# Substitutions in an antibody Fv against the LytTR domain of Staphylococcus aureus MW2284

Target sequence: LVGYIDKEIHIINVSDVITFQVINKNVTAITSNQKFKLKLRLYELEKQLPQHFIRISKSEIVNKYYIEKLLLEPNGLIRMYLKDAHYTYSSRRYLKSIKERLSI

Starting Fv: VH: EVQLVESGAEVKKPGSSVKVSCKASGDSFSNYAISWVRQAPGQGLEWMGGINLIYETTNYAQKFQGRVTITADESTSTAYMELSSLRSEDTAVYYCARLFRGGSTPSVSSNPMLVWGQGTTVTVSS VL: QSALTQPASVSGSLGQSVTISCTGSSSNIGYLGFVSWYQQHPGKAPNLMIYDNTRASGVSNRFSGSKSGNTASLTISGLQAEDEADYYCSSGTSNNERVFGGGTKLTVL

In silico complex, binder last:
């Protein structure tokens, strides 16, 4: 997977990616050490990723192997605690798919 | 292992500015969110604002809007807080703190403050 | 502005339990409900103890947090002398700000 830091081109090992997010209109791969801009749209990336990457919102795909804890909020959102003190929320639109993909 | 080391104590005159630095040890600074909190002598904690380097955003408490500027330099792994038009009531210890990284939520206002700097004493006196 | 209310002081004897309350509103604790608790010894920086219902790394299981509606609580069981400190709750707000409680001084008798 090819990612960019400014003008530098980097080869990214997909297994090192904690989450993919849309940040300032750019699909961004986030690892424990760095963020990389990608030249793919999120839906294109979703089609290429291994099955353990789960789309959780319009703007985010999470690597399930980096999920440390889930909290079901009373408002129907899932709060996801990821490795390296990262956390995020699923959207309601993706809740059913997330439950199926995580067997919860 | 992340540590935050703040700049040294400062004595300032009313009307001047102060810029406190907060240097992070270790790598991954570009993934940080940093919050600034102050504590006047004998008083409680007061949030001033923060910067999220993942989203490249800043947020300021309304009380400090227009007087505070929060920035970061990723090449030196250092965050800065500048407070202008200093008054005697700005005498306080100024802390920086690293937050949990947030995904889809505002991180500087709601995330837990995981690692704290040692604090910088700023004294404003004539 | 929304503020979090804590008692100014609480006390307890060695080995007993104390509970520190933190009361807010629907615009802060009742909004997205994320509450964190910080311990501060004199002359030192605050230290994260609890976030949501999770203890921070290295924090004794004597510390626990809970929340009901607009009120969060920190409970410290088996009080030890080292627990004597100031304790602050914190929450985000619906206006994308952060608020702290006024702090509670815990005295161990």
């Amino acid at each position: 997977l090819v990612g960019y830091i400014d003008k530098e081109i980097h080869i990214i090992n997909v297994s090192d990616v904690i989450t993919f997010q849309v940040i300032n209109k750019n699909v961004t791969a986030i690892t424990s050490n760095q963020k990389f801009k990608l030249k793919l749209r999120l839906y294109e990336l979703e089609k290429q990723l291994p099955q353990h990457f789960i789309r959780i919102s319009k703007s985010e795909i999470v690597n399930k192997y980096y999920i440390e804890k889930l909290l079901l909020e009373p408002n129907g959102l899932i709060r996801m605690y990821l490795k390296d003190a990262h956390y995020t929320y699923s959207s309601r639109r993706y809740l059913k798919s997330i439950k199926e993909r995580l067997s919860i | 292992e992340v540590q935050l080391v703040e700049s040294g104590a400062e004595v300032k005159k009313p009307g001047s500015s102060v810029k406190v630095s907060c240097k992070a040890s270790g790598d991954s600074f570009s993934n940080y969110a940093i919050s600034w909190v102050r504590q006047a002598p004998g008083q409680g904690l007061e949030w001033m604002g923060g910067i999220n380097l993942i989203y490249e955003t800043t947020n300021y408490a309304q009380k400090f809007q227009g007087r505070v500027t929060i920035t970061a330099d990723e090449s030196t792994s250092t965050a800065y807080m500048e407070l202008s038009s200093l008054r005697s009531e700005d005498t306080a210890v100024y802390y920086c703190a690293r937050l949990f990284r947030g995904g889809s939520t505002p991180s500087v206002s709601s995330n837990p403050m995981l690692v704290w700097g040692q604090g910088t004493t700023v004294t404003v006196s004539s | 502005q929304s503020a979090l209310t804590q008692p100014a002081s609480v006390s307890g004897s060695l080995g007993q339990s104390v509970t520190i309350s933190c009361t807010g509103s629907s615009s802060n604790i009742g909004y997205l409900g994320f509450v964190s608790w910080y311990q501060q010894h004199p002359g030192k920086a605050p230290n994260l103890m609890i976030y949501d219902n999770t203890r921070a790394s290295g924090v004794s299981n004597r510390f626990s947090g809970s929340k009901s509606g607009n009120t969060a609580s920190l409970t410290i069981s088996g009080l030890q002398a080292e627990d004597e400190a100031d304790y602050y709750c914190s929450s985000g707000t619906s206006n994308n700000e952060r608020v702290f409680g006024g702090g509670t001084k815990l005295t161990v008798l």

The target is the LytTR-type domain of MW2284, an uncharacterized transcriptional regulator. The site consists of strands and adjoining loops, mainly within target residues Thr19 to Lys35 and Lys69 to Tyr89. Binder residues are marked VH or VL and numbered sequentially along each chain. All structures and changes in binding are computed predictions, and none is confirmed by measurement.

## Step 1: VH G102N

The starting Fv has no reliable placement on the target. What happens when VH Gly102, in CDR-H3, becomes asparagine?

The predicted effect is neutral. The placement stays uncertain, and the substitution is dropped.

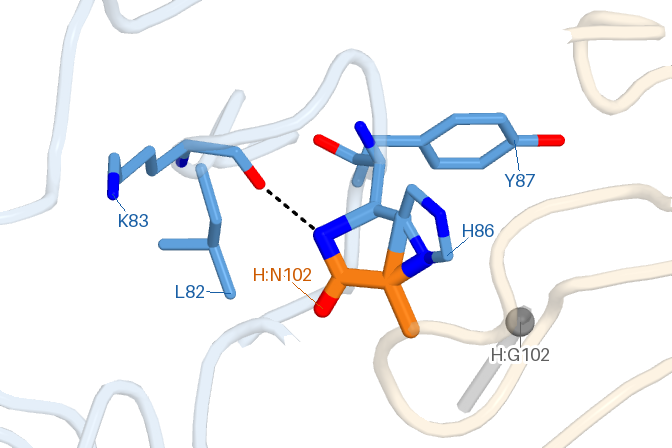
VH G102N near target Leu82, Lys83, His86 and Tyr87, with the old binder overlaid on the new pose (old side chain gray, new one orange, target residues blue). Here and below, any dashes link polar atoms that lie close in one sampled model; the text goes by what most predictions agree on, which may be fewer bonds.

## Step 2: VH S110V

VH Ser110, also in CDR-H3, has no assignable contacts. How does a nonpolar valine fare here?

It scores as poorly as the start, with no dependable interface to interpret.

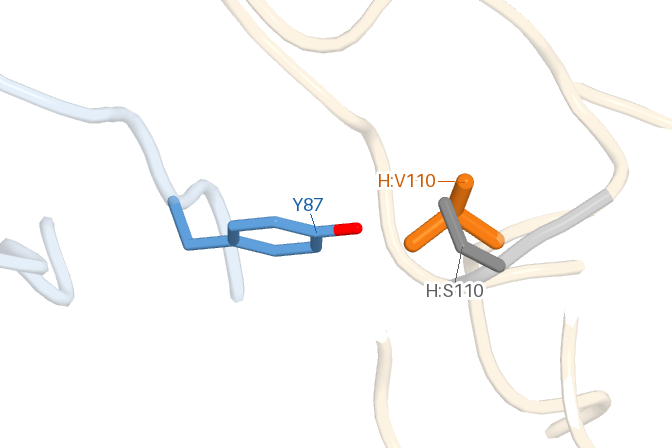
VH S110V with target Tyr87.

## Step 3: VH S110T

What about threonine, which is branched like valine but keeps the hydroxyl of VH Ser110?

Predicted binding is unchanged and the pose is still unresolved, so serine stays.

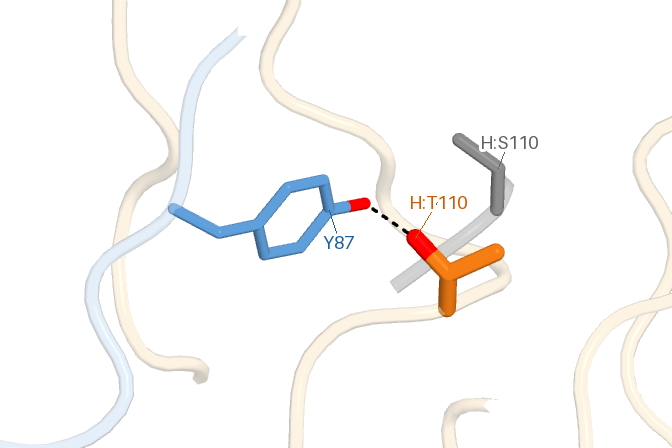
VH S110T with target Tyr87.

## Step 4: VL D52W

VL Asp52, in CDR-L2, likewise has no defined partner. What comes of trading its charge for a large aromatic ring?

The variant scores level with the start. It finds no convincing position and is set aside.

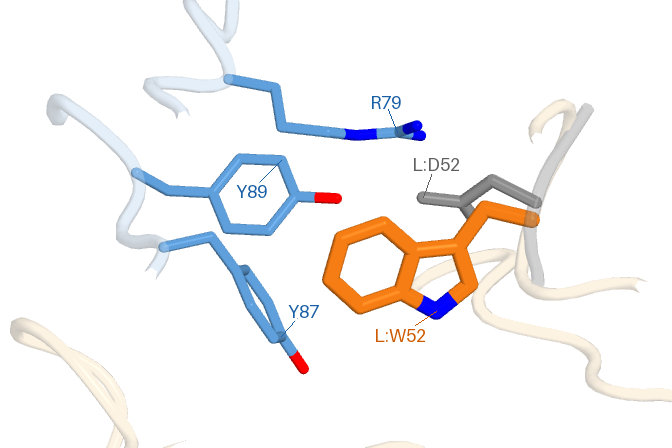
VL D52W near target Arg79, Tyr87 and Tyr89, with the old binder overlaid on the new pose.

## Step 5: VH N31L, R101Q and G103L, with VL F34L

Leucine replaces VH Asn31 in CDR-H1, VH Gly103 in CDR-H3 and VL Phe34 in CDR-L1, while glutamine replaces VH Arg101 in CDR-H3. None of the old residues has reliable contacts. What do the four do together?

The design is predicted to bind far better and becomes the best design so far, with all four carried forward.

A defined interface appears. VH Leu31 rests against target Ile30, Asn33, Gln34 and Lys35, and VL Leu34 against target Tyr87. VH Gln101 forms backbone-to-backbone hydrogen bonds with target Ala85 and Tyr87, VH Leu103 does so with Tyr87, and both lie against target His86. CDR-H3 plausibly pairs with the edge of a target strand while the leucines bury surface around it, though this step cannot credit any single substitution.

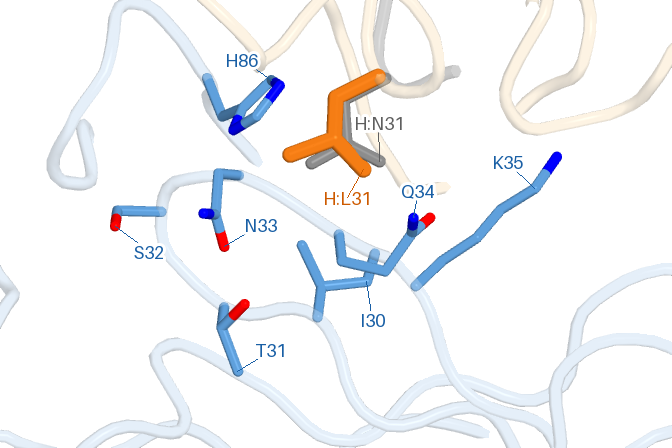
VH N31L with target Ile30 through Lys35 and His86.

## Step 6: VH L103H

VH Leu103 lies against target His86 and bonds to the backbone of target Tyr87. How does a more polar histidine compare?

It scores below the best design so far, and leucine stays. Histidine keeps the backbone bond but meets target Gln21, Glu60 and Thr88, hydrogen bonding to Ser59 and Glu60. The His86 contact disappears, as do those of VH Asp27 with target Asn33 and VH Leu31 with target Ile30. The new polar bonds may not repay the lost packing and the cost of shedding water.

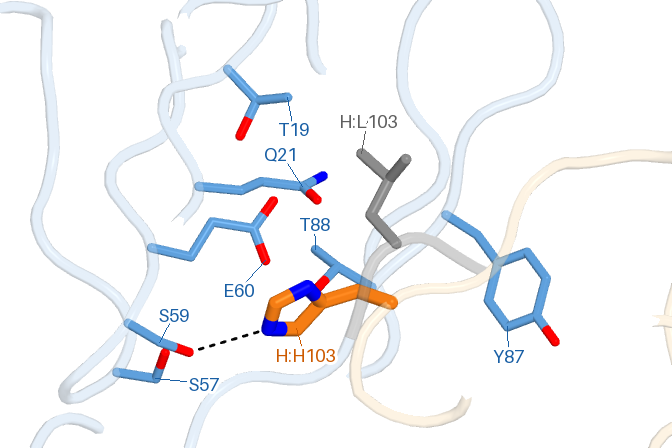
VH L103H with target Gln21, Ser59, Glu60, Tyr87 and Thr88.

## Step 7: VH F100G

VH Phe100, in CDR-H3, sits against target Tyr81, Ala85, His86 and Tyr87. What follows from removing its side chain?

The predicted effect is strongly negative, so phenylalanine is retained. Glycine only grazes target Asp84, Ala85 and His86, and VH Arg98 loses its hydrogen bond to the Asp84 backbone. Removing the ring probably leaves a gap and loosens the loop.

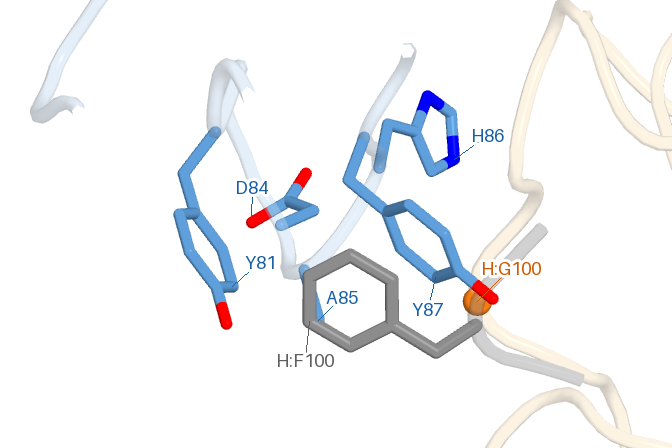
VH F100G with target Tyr81 and Asp84 through Tyr87.

## Step 8: VH Q101R

VH Gln101 pairs with the backbone of target Ala85 and Tyr87 and leans on His86. What if the original arginine returns?

The design is predicted to bind worse, which suggests that the retained glutamine contributes to the gain in step 5. Arginine keeps these contacts and adds a hydrogen bond to target His86, so its own contacts do not explain the decline. The cost may lie in CDR-H2, where VH Glu56 loses its salt bridge to target Lys35 and VH Tyr55 its backbone hydrogen bond to target Asn24.

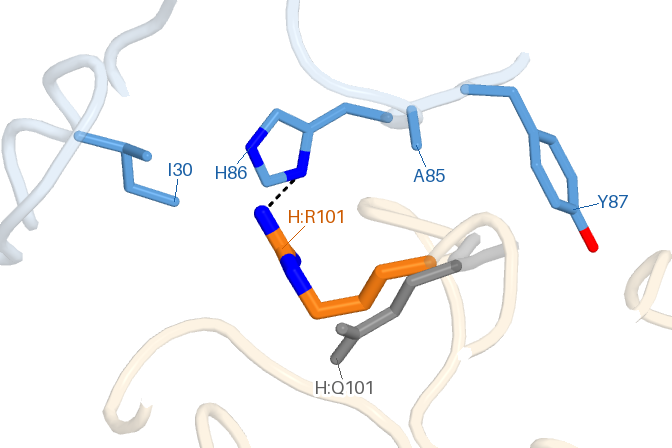
VH Q101R with target Ile30, Ala85, His86 and Tyr87.

## Step 9: VH S30Y, E56Q, L99M and L103R

VH Ser30, in CDR-H1, hydrogen bonds to target Gln34, and VH Glu56 pairs with target Lys35. In CDR-H3, VH Leu99 brushes target Ala85, while VH Leu103 engages target His86 and Tyr87. What is the result of changing all four?

The variant scores far below the best design so far and is discarded. The pose shifts, with VH Tyr30 bonding to the backbone of target Ser32 and lying along Asn33 to Lys35. VH Gln56 cannot form the salt bridge, and VH Met99 has no lasting contact. VH Arg103 leaves target His86 and gains polar partners, including a salt bridge to target Glu60. As with histidine, that exchange may be a poor one, but the four effects cannot be separated.

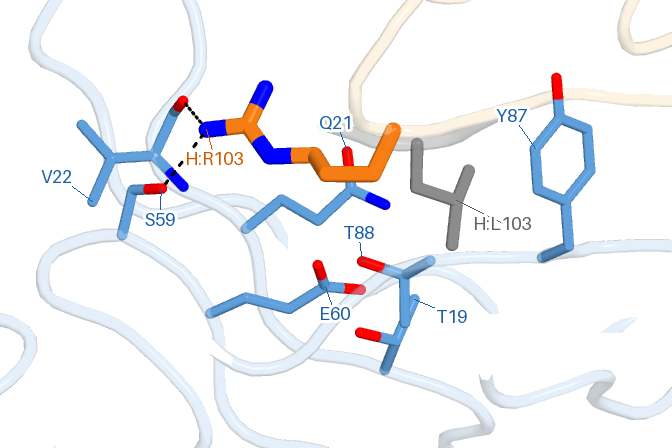
VH L103R with target Gln21, Val22, Ser59, Glu60, Tyr87 and Thr88.

## Step 10: VH L31D

VH Leu31 nestles among target Ile30, Asn33, Gln34 and Lys35. With that lysine nearby, how does aspartate do?

It is predicted to bind far worse, and leucine stays. The Fv no longer has a reliable placement. This patch likely needs nonpolar bulk against the isoleucine and the carbon chains of its neighbors, where a short, charged group is costly to bury.

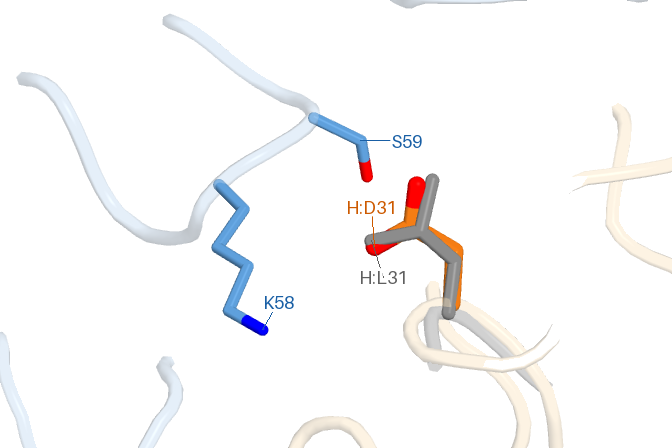
VH L31D near target Lys58 and Ser59, with the old binder overlaid on the new pose.

## Step 11: VH L31E, E56Y, G102L and S104Q

VH Leu31 fills that same patch, and VH Glu56 pairs with target Lys35. In CDR-H3, VH Gly102 skims target Tyr87, and VH Ser104 lightly meets target Gln21, Thr88 and Tyr89. How does this set of replacements fare?

The predicted effect is strongly negative, and none is kept. The pose is too uncertain to assign contacts. An acid at VH position 31 is a reasonable suspect after step 10, although the other substitutions may share the blame.

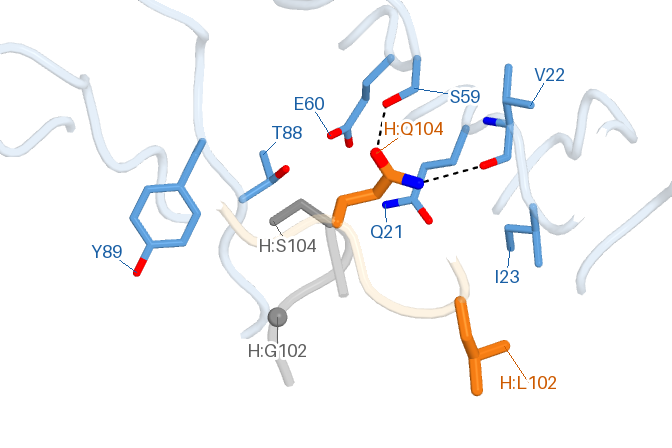
VH S104Q and G102L with target Gln21, Ile23, Glu60, Thr88 and Tyr89.

## Step 12: VH S104A

VH Ser104 makes only glancing contact with target Gln21, Thr88 and Tyr89. What does removing its hydroxyl do?

The design scores below the best design so far, so serine remains. Alanine sits just as loosely, by target Tyr87, Thr88 and Tyr89, which explains little. The effect may be indirect: VL Asp52 gains packing, but VH Glu56 loses its salt bridge and VH Phe100 its contact with target His86.

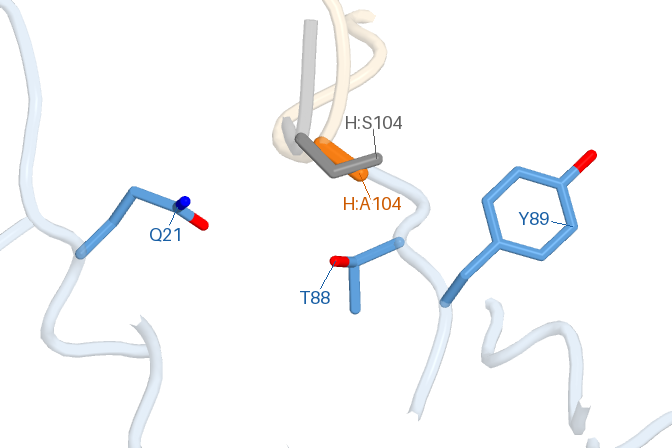
VH S104A with target Gln21, Thr88 and Tyr89.

## Step 13: VH G102N

VH Gly102 scarcely reaches target Tyr87. What does the substitution from step 1 do in the present design?

It is predicted to bind better and is carried forward. Asparagine settles against target Tyr87 and Tyr89, probably covering aromatic surface that glycine leaves open. The contrast with step 1 suggests that it helps only once the loop is positioned.

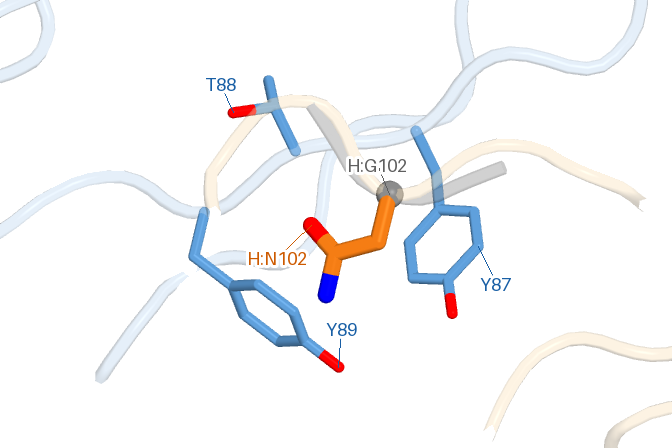
VH G102N with target Tyr87, Thr88 and Tyr89.

## Step 14: VL N53S

VL Asn53, in CDR-L2, has no persistent contact with the target. What happens with a smaller serine?

The variant scores slightly above the best design so far and is kept. Serine has no lasting target partner either, so contacts do not explain this small gain.

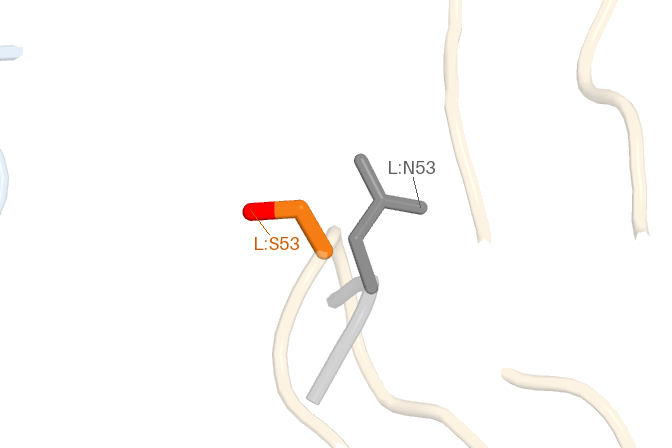
VL N53S, with no target residue close enough to be drawn.

## What does this target want from a binder?

The best design overall carries VH N31L, R101Q, G102N and G103L with VL F34L and N53S. It is predicted to bind far better than the start, through a confidently modelled interface.

Final Fv: VH: EVQLVESGAEVKKPGSSVKVSCKASGDSFSLYAISWVRQAPGQGLEWMGGINLIYETTNYAQKFQGRVTITADESTSTAYMELSSLRSEDTAVYYCARLFQNLSTPSVSSNPMLVWGQGTTVTVSS VL: QSALTQPASVSGSLGQSVTISCTGSSSNIGYLGLVSWYQQHPGKAPNLMIYDSTRASGVSNRFSGSKSGNTASLTISGLQAEDEADYYCSSGTSNNERVFGGGTKLTVL

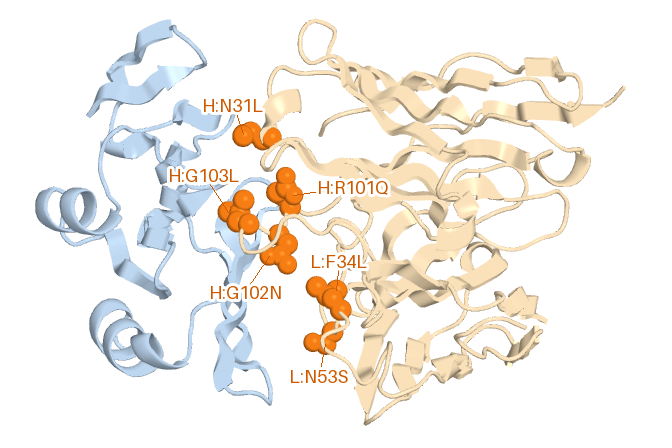
The final complex, with the target pale blue, the binder pale orange and side chains that differ from the start as orange spheres.

The predictions favor a CDR-H3 that pairs its backbone with target Ala85 and Tyr87. Along VH, they prefer aromatic Phe100, neutral Gln101 over arginine, Asn102 against target Tyr87, nonpolar Leu103 against target His86, and Ser104 over alanine.

They also favor nonpolar VH Leu31 by target Ile30 and Lys35. The salt bridge from VH Glu56 to that lysine and the packing of VL Leu34 against target Arg79 and Tyr87 accompany the best design, though neither position is tested alone.

The changes to avoid are an acid at VH position 31, loss of the ring at VH 100, and polar side chains at VH 103 that leave target His86 for Glu60. In these models, extra hydrogen bonds do not make up for disturbing the rest of the interface.